The target is the flagellum-specific ATP synthase of Escherichia.

Target sequence: MTALISEQHYARVRTFKQLLSSFQRNRDLVSVGAYAKGSDPMLDKAIALWPQLEGYLQQGIFERADWEASLQGLERIFPTVS

Starting antibody Fv, with heavy (HC) and light (LC) chains each numbered sequentially: VH: QVQLVQSGAEVKKPGESVKVSCKASGYTITLLAIHWVRQAPGQGLEWMGWIDPYNGKTQYNEKFKGRVTITADKSTSTAYMELSSLRSEDTAVYYCARQLQGLDYWGQGTTVTVSS VL: DIQMTQSPSSLSASVGDRVTITCKASQNIKEVLAWYQQKPGKAPKLLISSADDLQSGVPSRFSGSGSGTDFTLTISSLQPEDFATYFCQQSRSKTSTFGQGTKVEIK

This is the structural model for those sequences.
């Protein structure tokens, strides 16, 4: 694994975790459907990407040490790293 | 594929109870709330309540408070709605639906007929 | 509870017509409003969330606008498959409510 690929992978994992954390903190608002779009940019992004984030979670890849599958799965969700 | 599959039609007498099931597949049920909505013949949609299957938290429409109980079983990925003390005006199609941005996936509906 | 009032209750239109349906909330709900389409014997289908966010797979002839108390669903060029009943829903308060519905019929 090159240092660049590893750095990009860790950046995608960090973004994934930040989006999940934002969603979890706001579960009550999301559950009710009361969240007003535009109030929280991180939550807006988490909701917009939710089908992809959930798809990744359902595969169980996040909890395994399958590096290549994890890299490919996160690349599909986050094709560009910021 | 996200699917919500509901139990079959029911015929009930006044004073009885009905329990409708809603089995979720294609996503992790504990991540998103399930709402229940009913529709009487020729009428509009009426929100009944929701459950967060993660922690069992519920909220009910006050019209149904005391008669409706919404539960979930994480191990079977199934939500339930029970309506007690049935009356003829409870004759309706009962839907479950998943909440994300709005109610994005709906069950096929369960017809409950209450007749004497 | 927040009441949602739709206008009109029904309308007749021809294929190709521009159709506008309004929904008024009794209180400010910001943009926490969704639009649904329902055909006879079928479950409702989500068209628009957050007042103006078109759901994936919904044709671009559907659009939503508004915030606060006044909201509009527009169908820019009515198609045969668009003859249905349309509902708005607010979920800003703890008790969600639907409008009474607008039936769109063929002229």
């Amino acid at each position: 694994m090159t240092a660049l690929i590893s750095e990009q992978h860790y950046a995608r994992v960090r973004t994934f975790k930040q989006l999940l954390s934002s969603f979890q903190r706001n579960r009550d608002l999301v559950s009710v459907g009361a969240y007003a779009k535009g109030s929280d940019p991180m939550l807006d992004k988490a909701i917009a990407l939710w089908p992809q984030l959930e798809g990744y979670l359902q595969q169980g890849i996040f909890e395994r040490a399958d590096w290549e599958a994890s890299l490919q799965g996160l690349e599909r969700i986050f094709p560009t790293v910021s | 594929q996200v699917q919500l599959v509901q139990s079959g039609a029911e015929v009930k007498k006044p004073g009885e109870s009905v329990k409708v099931s809603c089995k979720a597949s294609g996503y992790t049920i504990t991540l998103l709330a399930i709402h229940w909505v009913r529709q009487a013949p020729g009428q509009g949609l009426e929100w009944m309540g929701w459950i967060d299957p993660y922690n069992g938290k519920t909220q009910y429409n006050e019209k149904f408070k005391g008669r409706v109980t919404i539960t979930a079983d994480k191990s079977t990925s199934t939500a339930y709605m029970e309506l007690s003390s049935l009356r003829s005006e409870d004759t309706a199609v009962y839907y479950c639906a998943r909440q994300l941005q709005g109610l994005d996936y709906w069950g096929q509906g369960t017809t409950v007929t209450v007749s004497s | 509870d927040i009441q949602m009032t739709q206008s009109p209750s029904s309308l007749s239109a021809s294929v190709g017509d521009r159709v506008t349906i309004t929904c008024k909330a009794s209180q400010n709900i910001k943009e926490v409003l969704a639009w649904y389409q329902q055909k006879p014997g079928k479950a409702p289908k989500l068209l628009i969330s957050s007042a103006d966010d078109l759901q994936s797979g919904v044709p671009s002839r559907f659009s939503g606008s508004g915030s606060g108390t006044d909201f509009t669903l527009t169908i820019s060029s009515l198609q045969p498959e668009d003859f249905a009943t349309y509902f708005c829903q607010q979920s800003r308060s703890k008790t969600s409510t639907f409008g009474q519905g607008t039936k769109v019929e063929i002229k």

All structures and binding effects here are model predictions, not experimental findings.

## Mutant 1

HC R98Y replaces an arginine that forms a salt bridge with target Glu54. Is the swap positive, negative or null for affinity?

Prediction: Strongly negative, most likely. No reliable binding mode emerges. Tyrosine cannot keep the charge pair, and its ring may also disturb the loop. The starting sequence remains the working design.

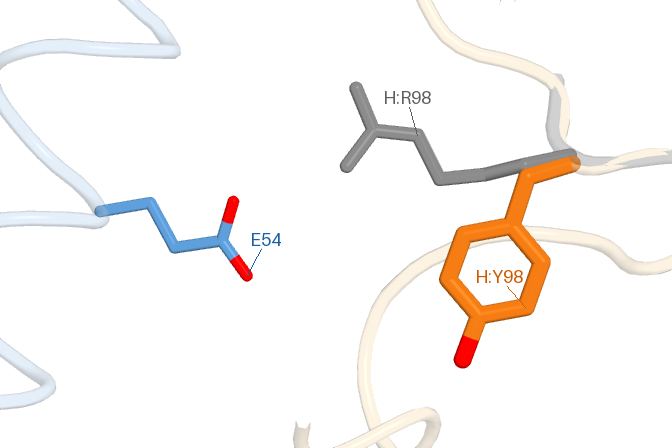
HC R98Y beside target Glu54, with the old side chain gray, the new one orange and target residues blue. The close-ups each come from a single predicted structure, whose polar contacts are dashed; the description keeps to bonds found in a majority of the models.

## Mutant 2

HC L31Y replaces a leucine that rests against target Trp50 and hydrogen-bonds through its backbone to target Arg27. Would it help or hurt?

Prediction: Help. Tyrosine keeps both contacts and reaches target Glu54 and Leu57, probably covering more of the helical surface. HC Thr28 gains a hydrogen bond to Glu54, while HC Tyr27 and Arg98 lose touch with it, so that salt bridge seems dispensable here. This becomes the working design.

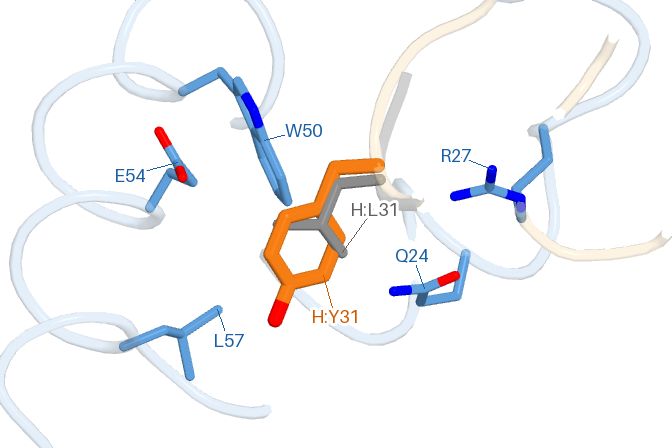
HC L31Y with target Gln24, Arg27, Trp50, Glu54 and Leu57.

## Mutant 3

HC D52Y replaces a salt-bridge partner of target Arg27. LC S91D replaces a serine that nestles against target Gly33 and hydrogen-bonds to its backbone. Which binds more strongly, mutant or working design?

Prediction: The working design, by far. The mutant has no dependable fit. The lost charge pair or a carboxylate pressed against the target's backbone could be responsible.

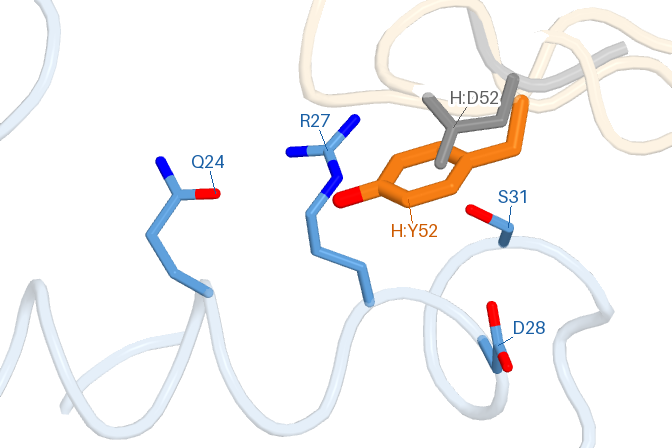
HC D52Y with target Gln24, Arg27, Asp28 and Ser31.

## Mutant 4

HC Y31A removes the ring lying on target Trp50, Glu54 and Leu57. LC D53N neutralizes a salt-bridge partner of target Lys37, and LC S91D again replaces the serine at target Gly33. Is affinity gained or lost?

Prediction: Much is lost, and the complex cannot be modelled with confidence. Reduced packing and altered charges are both plausible causes.

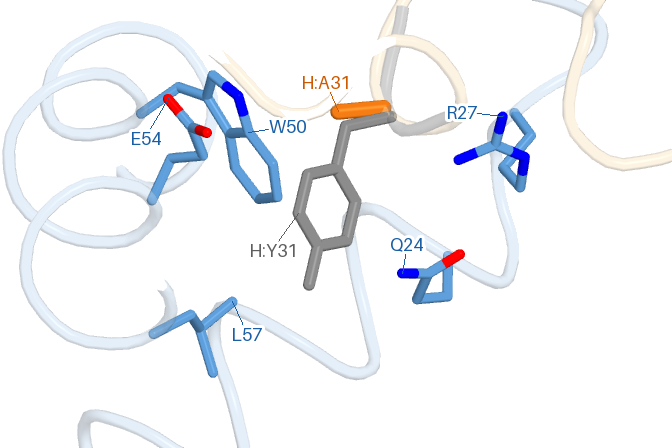
HC Y31A with target Gln24, Arg27, Trp50, Glu54 and Leu57.

## Mutant 5

HC L32N, HC Q99N and LC V32N replace residues touching target Phe23 and Trp50, Ser31 and Gly33, and Ala34 and Ala36, respectively. How do they rate for binding?

Prediction: Very harmful, most likely, with no settled binding mode. A polar amide may suit the target's aromatic rings poorly, but no swap is isolated.

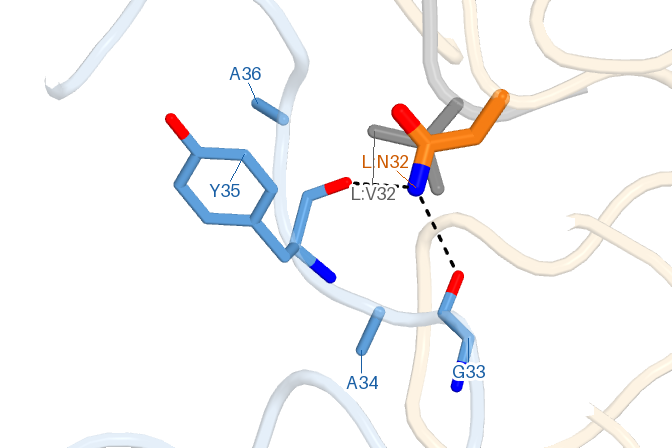
LC V32N with target Gly33, Ala34, Tyr35 and Ala36.

## Mutant 6

HC Q101M replaces a glutamine lying against target Ile47. Is it positive, negative or null for affinity?

Prediction: Negative, most likely. Methionine keeps Ile47 and adds target Tyr35, and HC Ala33 and Gln99 gain contacts. However, HC Leu32 leaves target Phe23 and Trp50, and HC His35 loses its hydrogen bond to target Ser31. Those losses may outweigh the gains in this setting.

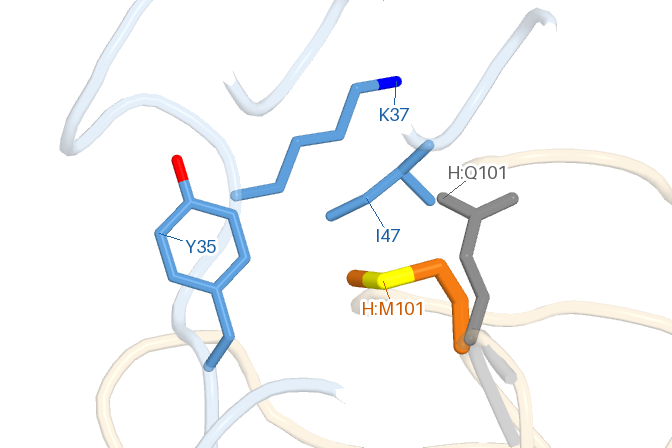
HC Q101M with target Tyr35, Lys37 and Ile47.

## Mutant 7

LC S91L puts leucine in place of the serine hydrogen-bonded to target Gly33. Would it help or hurt?

Prediction: Hurt, badly, leaving no credible fit. This lone swap suggests that the spot needs a small side chain able to bond to the backbone, which would also disfavor aspartate there.

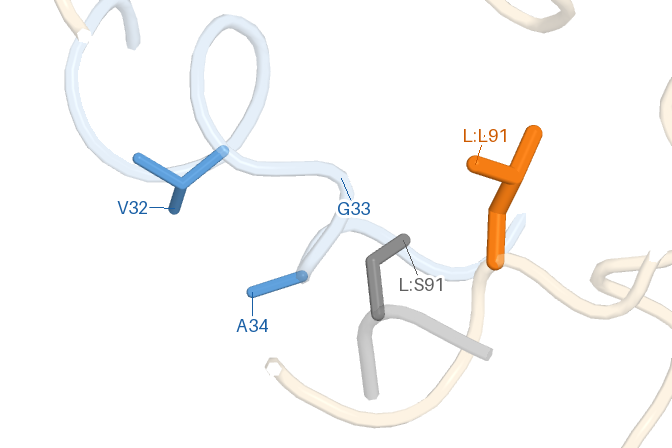
LC S91L with target Val32, Gly33 and Ala34.

## Mutant 8

HC A33Y replaces an alanine touching target Ser31. It comes with HC Q101M, at target Ile47, and LC V32N, at target Ala34 and Ala36. Which binds more strongly, mutant or working design?

Prediction: The mutant appears stronger and becomes the working design. HC Tyr33 lies across target Asp28, Ser31 and Val32, hydrogen-bonding to the first two. HC Met101 touches target Val30, Gly33, Tyr35 and Ile47, with a backbone bond to Val30. LC Asn32 bonds to the backbone of target Gly33 and Tyr35.

The HC Arg98 salt bridge returns, while HC Thr28 and Tyr31 lose their hydrogen bonds. Since HC Q101M alone was unfavorable, context seems to matter, and no single swap can take the credit.

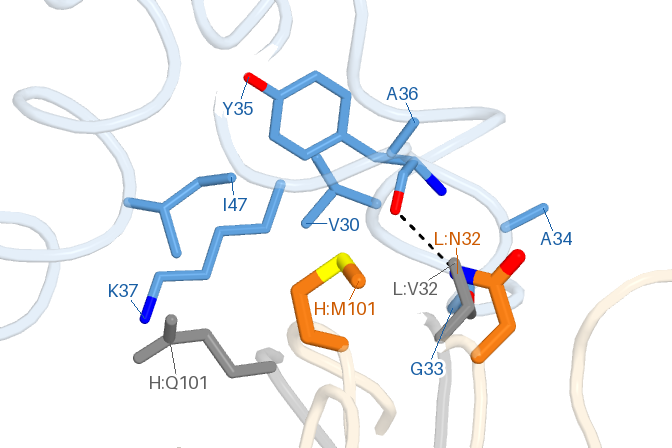
HC Q101M and LC V32N with target Val30, Gly33, Ala34, Tyr35, Ala36, Lys37 and Ile47.

## Mutant 9

HC Y31S removes a ring now touching target Leu20, Gln24, Trp50 and Leu57. HC W50L and HC Y54I replace rings on target Val32 and Arg27, respectively. Is affinity gained or lost?

Prediction: It falls sharply, and no convincing complex forms. Removing three aromatic rings together probably sacrifices too much packing.

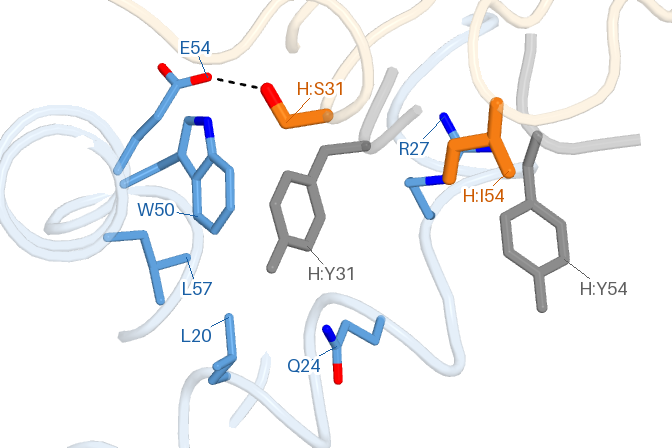
HC Y31S and Y54I with target Leu20, Gln24, Arg27, Trp50, Glu54 and Leu57.

## Mutant 10

HC Q99E alters a glutamine against target Ser31 and Val32, and LC S91R replaces the serine at target Gly33. How do they rate for binding?

Prediction: Very harmful, most likely, with the fit left uncertain. Both bring charge to an uncharged stretch, and arginine probably crowds it as leucine may have.

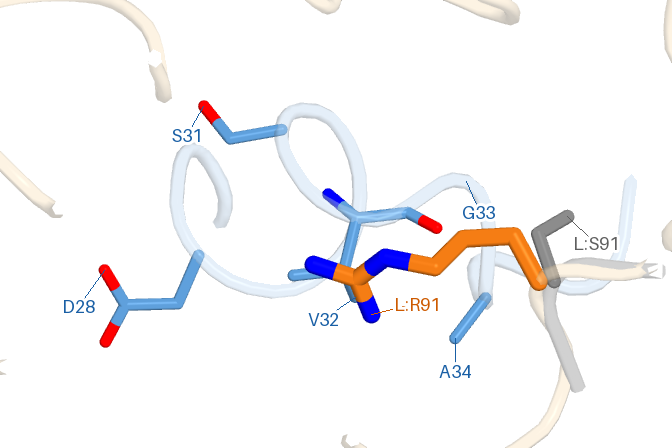
LC S91R with target Asp28, Ser31, Val32, Gly33 and Ala34.

## Mutant 11

HC T28V replaces a threonine grazing target Gln58. HC Y33D removes the ring on target Asp28, Ser31 and Val32. HC D52T replaces an aspartate paired with target Arg27 and close to Asp28. Are they positive, negative or null for affinity?

Prediction: Strongly negative, most likely. No trustworthy binding mode remains. HC Asp33 may repel target Asp28, and the lost ring and salt bridge could add to the cost.

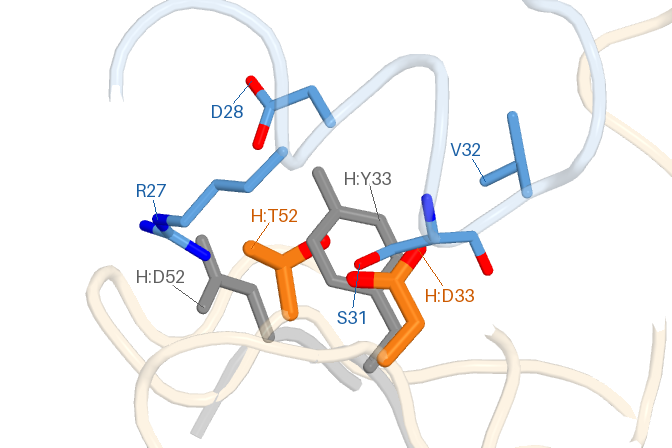
HC Y33D and D52T with target Arg27, Asp28, Ser31 and Val32.

## Mutant 12

HC L100I reshapes a leucine seated against target Phe23, Val30 and Trp50. Would it help or hurt?

Prediction: Neither, really. Isoleucine keeps those contacts and adds target Ile47, while HC Leu32 slips off target Ser31. This hydrophobic patch seems to accept either isomer. The working design keeps leucine.

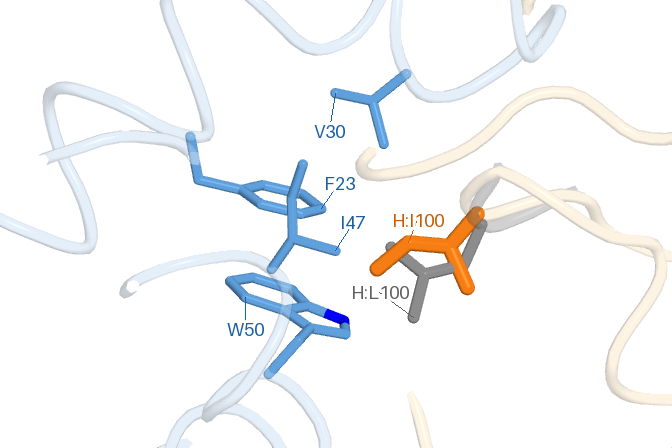
HC L100I with target Phe23, Val30, Ile47 and Trp50.

## Mutant 13

HC H35L replaces a histidine hydrogen-bonded to the backbone of target Ser31, and HC W50L removes the ring on target Val32. Which binds more strongly, mutant or working design?

Prediction: The working design. HC Leu35 only brushes Ser31, HC Leu50 makes no lasting contact, and HC Lys57 loses its salt bridge to target Asp28. HC Gln99 picks up a bond to Ser31, apparently too little to compensate.

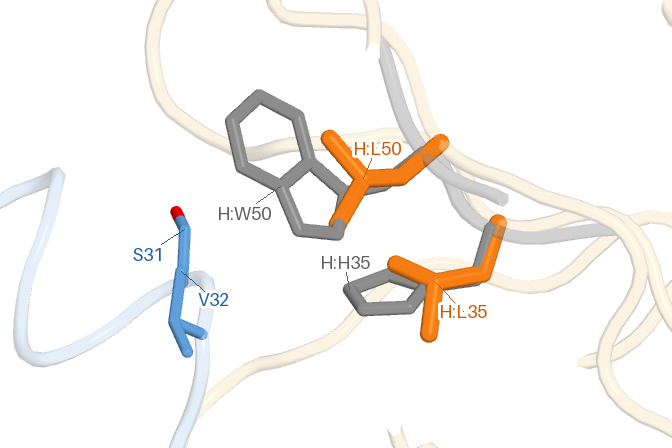
HC H35L and W50L with target Ser31 and Val32.

## Mutant 14

HC T28D puts a charge on the residue grazing target Gln58. Is affinity gained or lost?

Prediction: Neither; it is about the same. Aspartate makes equally little contact, which probably explains the tolerance. The working design keeps threonine.

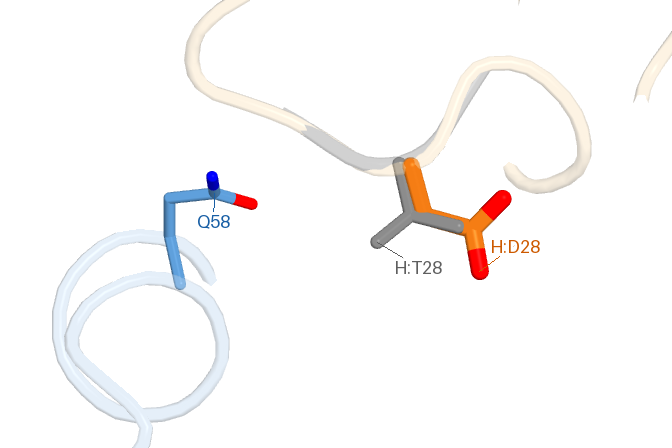
HC T28D with target Gln58.

## Mutant 15

HC Y27E replaces a tyrosine that leans on target Glu54 and hydrogen-bonds through its backbone to target Gln58. How does it rate for binding?

Prediction: Very harmful, most likely, with no well-defined complex. Glutamate may repel Glu54, and the ring may have supported its own loop.

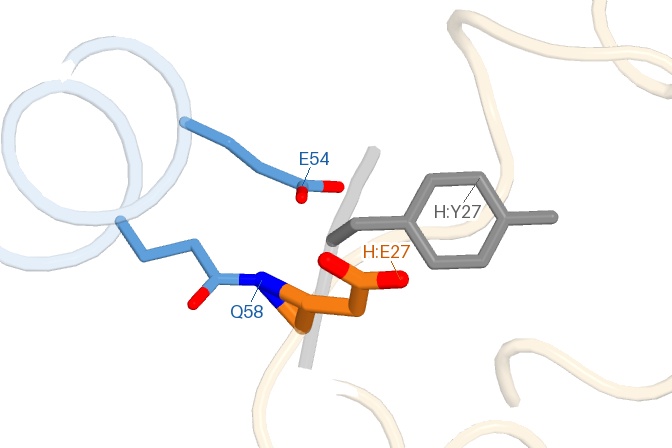
HC Y27E with target Glu54 and Gln58.

## Mutant 16

HC T28D, at the fringe by target Gln58, is paired with HC Y54K, which replaces the ring on target Arg27. Are they positive, negative or null for affinity?

Prediction: Positive, most likely, and both swaps enter the working design. HC Asp28 still only grazes Gln58, while HC Lys54 lies against Arg27 despite their like charges. HC T28D alone was neutral, which points to the lysine or the combination, but the contacts do not explain the gain.

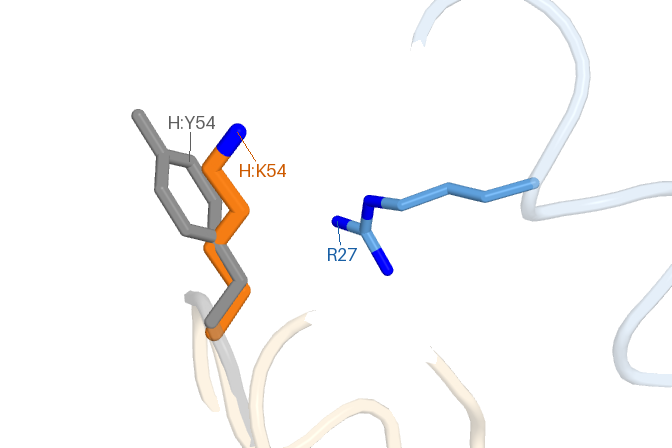
HC Y54K with target Arg27.

## What the target wants

The best design is mutant 16, carrying HC T28D, L31Y, A33Y, Y54K and Q101M with LC V32N. It is predicted to bind far better than the start, with moderate confidence in the modelled interface.

Final sequence: VH: QVQLVQSGAEVKKPGESVKVSCKASGYDITYLYIHWVRQAPGQGLEWMGWIDPKNGKTQYNEKFKGRVTITADKSTSTAYMELSSLRSEDTAVYYCARQLMGLDYWGQGTTVTVSS VL: DIQMTQSPSSLSASVGDRVTITCKASQNIKENLAWYQQKPGKAPKLLISSADDLQSGVPSRFSGSGSGTDFTLTISSLQPEDFATYFCQQSRSKTSTFGQGTKVEIK

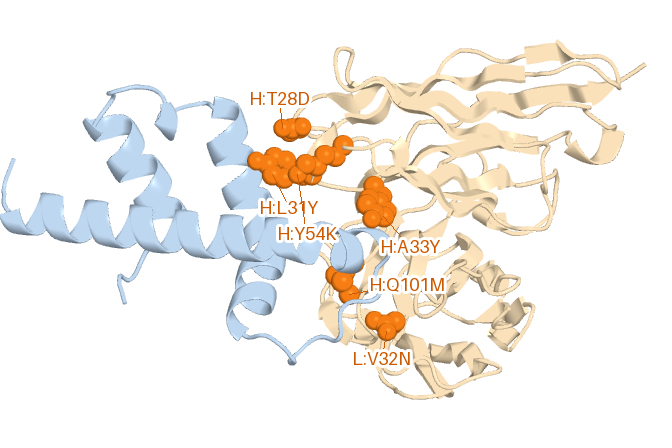
The final complex, with the target pale blue, the binder pale orange and changed side chains as orange spheres.

On the target's helices, the predictions favor aromatic and hydrophobic cover: HC Tyr31 over target Trp50 and Leu57, leucine or isoleucine at HC 100 against target Phe23 and Val30, and HC Tyr33 and Trp50 around target Val32. HC Met101 is favored only alongside its companion swaps.

Along target Ser31 to Tyr35, they favor neutral backbone-bonding partners, namely HC His35, LC Asn32 and a small LC Ser91. They also favor keeping the charge pairs: HC Asp52, Lys57 and Arg98 with target Arg27, Asp28 and Glu54, respectively, and LC Asp52 and Asp53 with target Lys37.

They argue against bulk or charge at LC 91, glutamate at HC 27 and tyrosine at HC 98. Shrinking HC 31, 33 or 50 also looks risky, though that evidence comes only from combined swaps.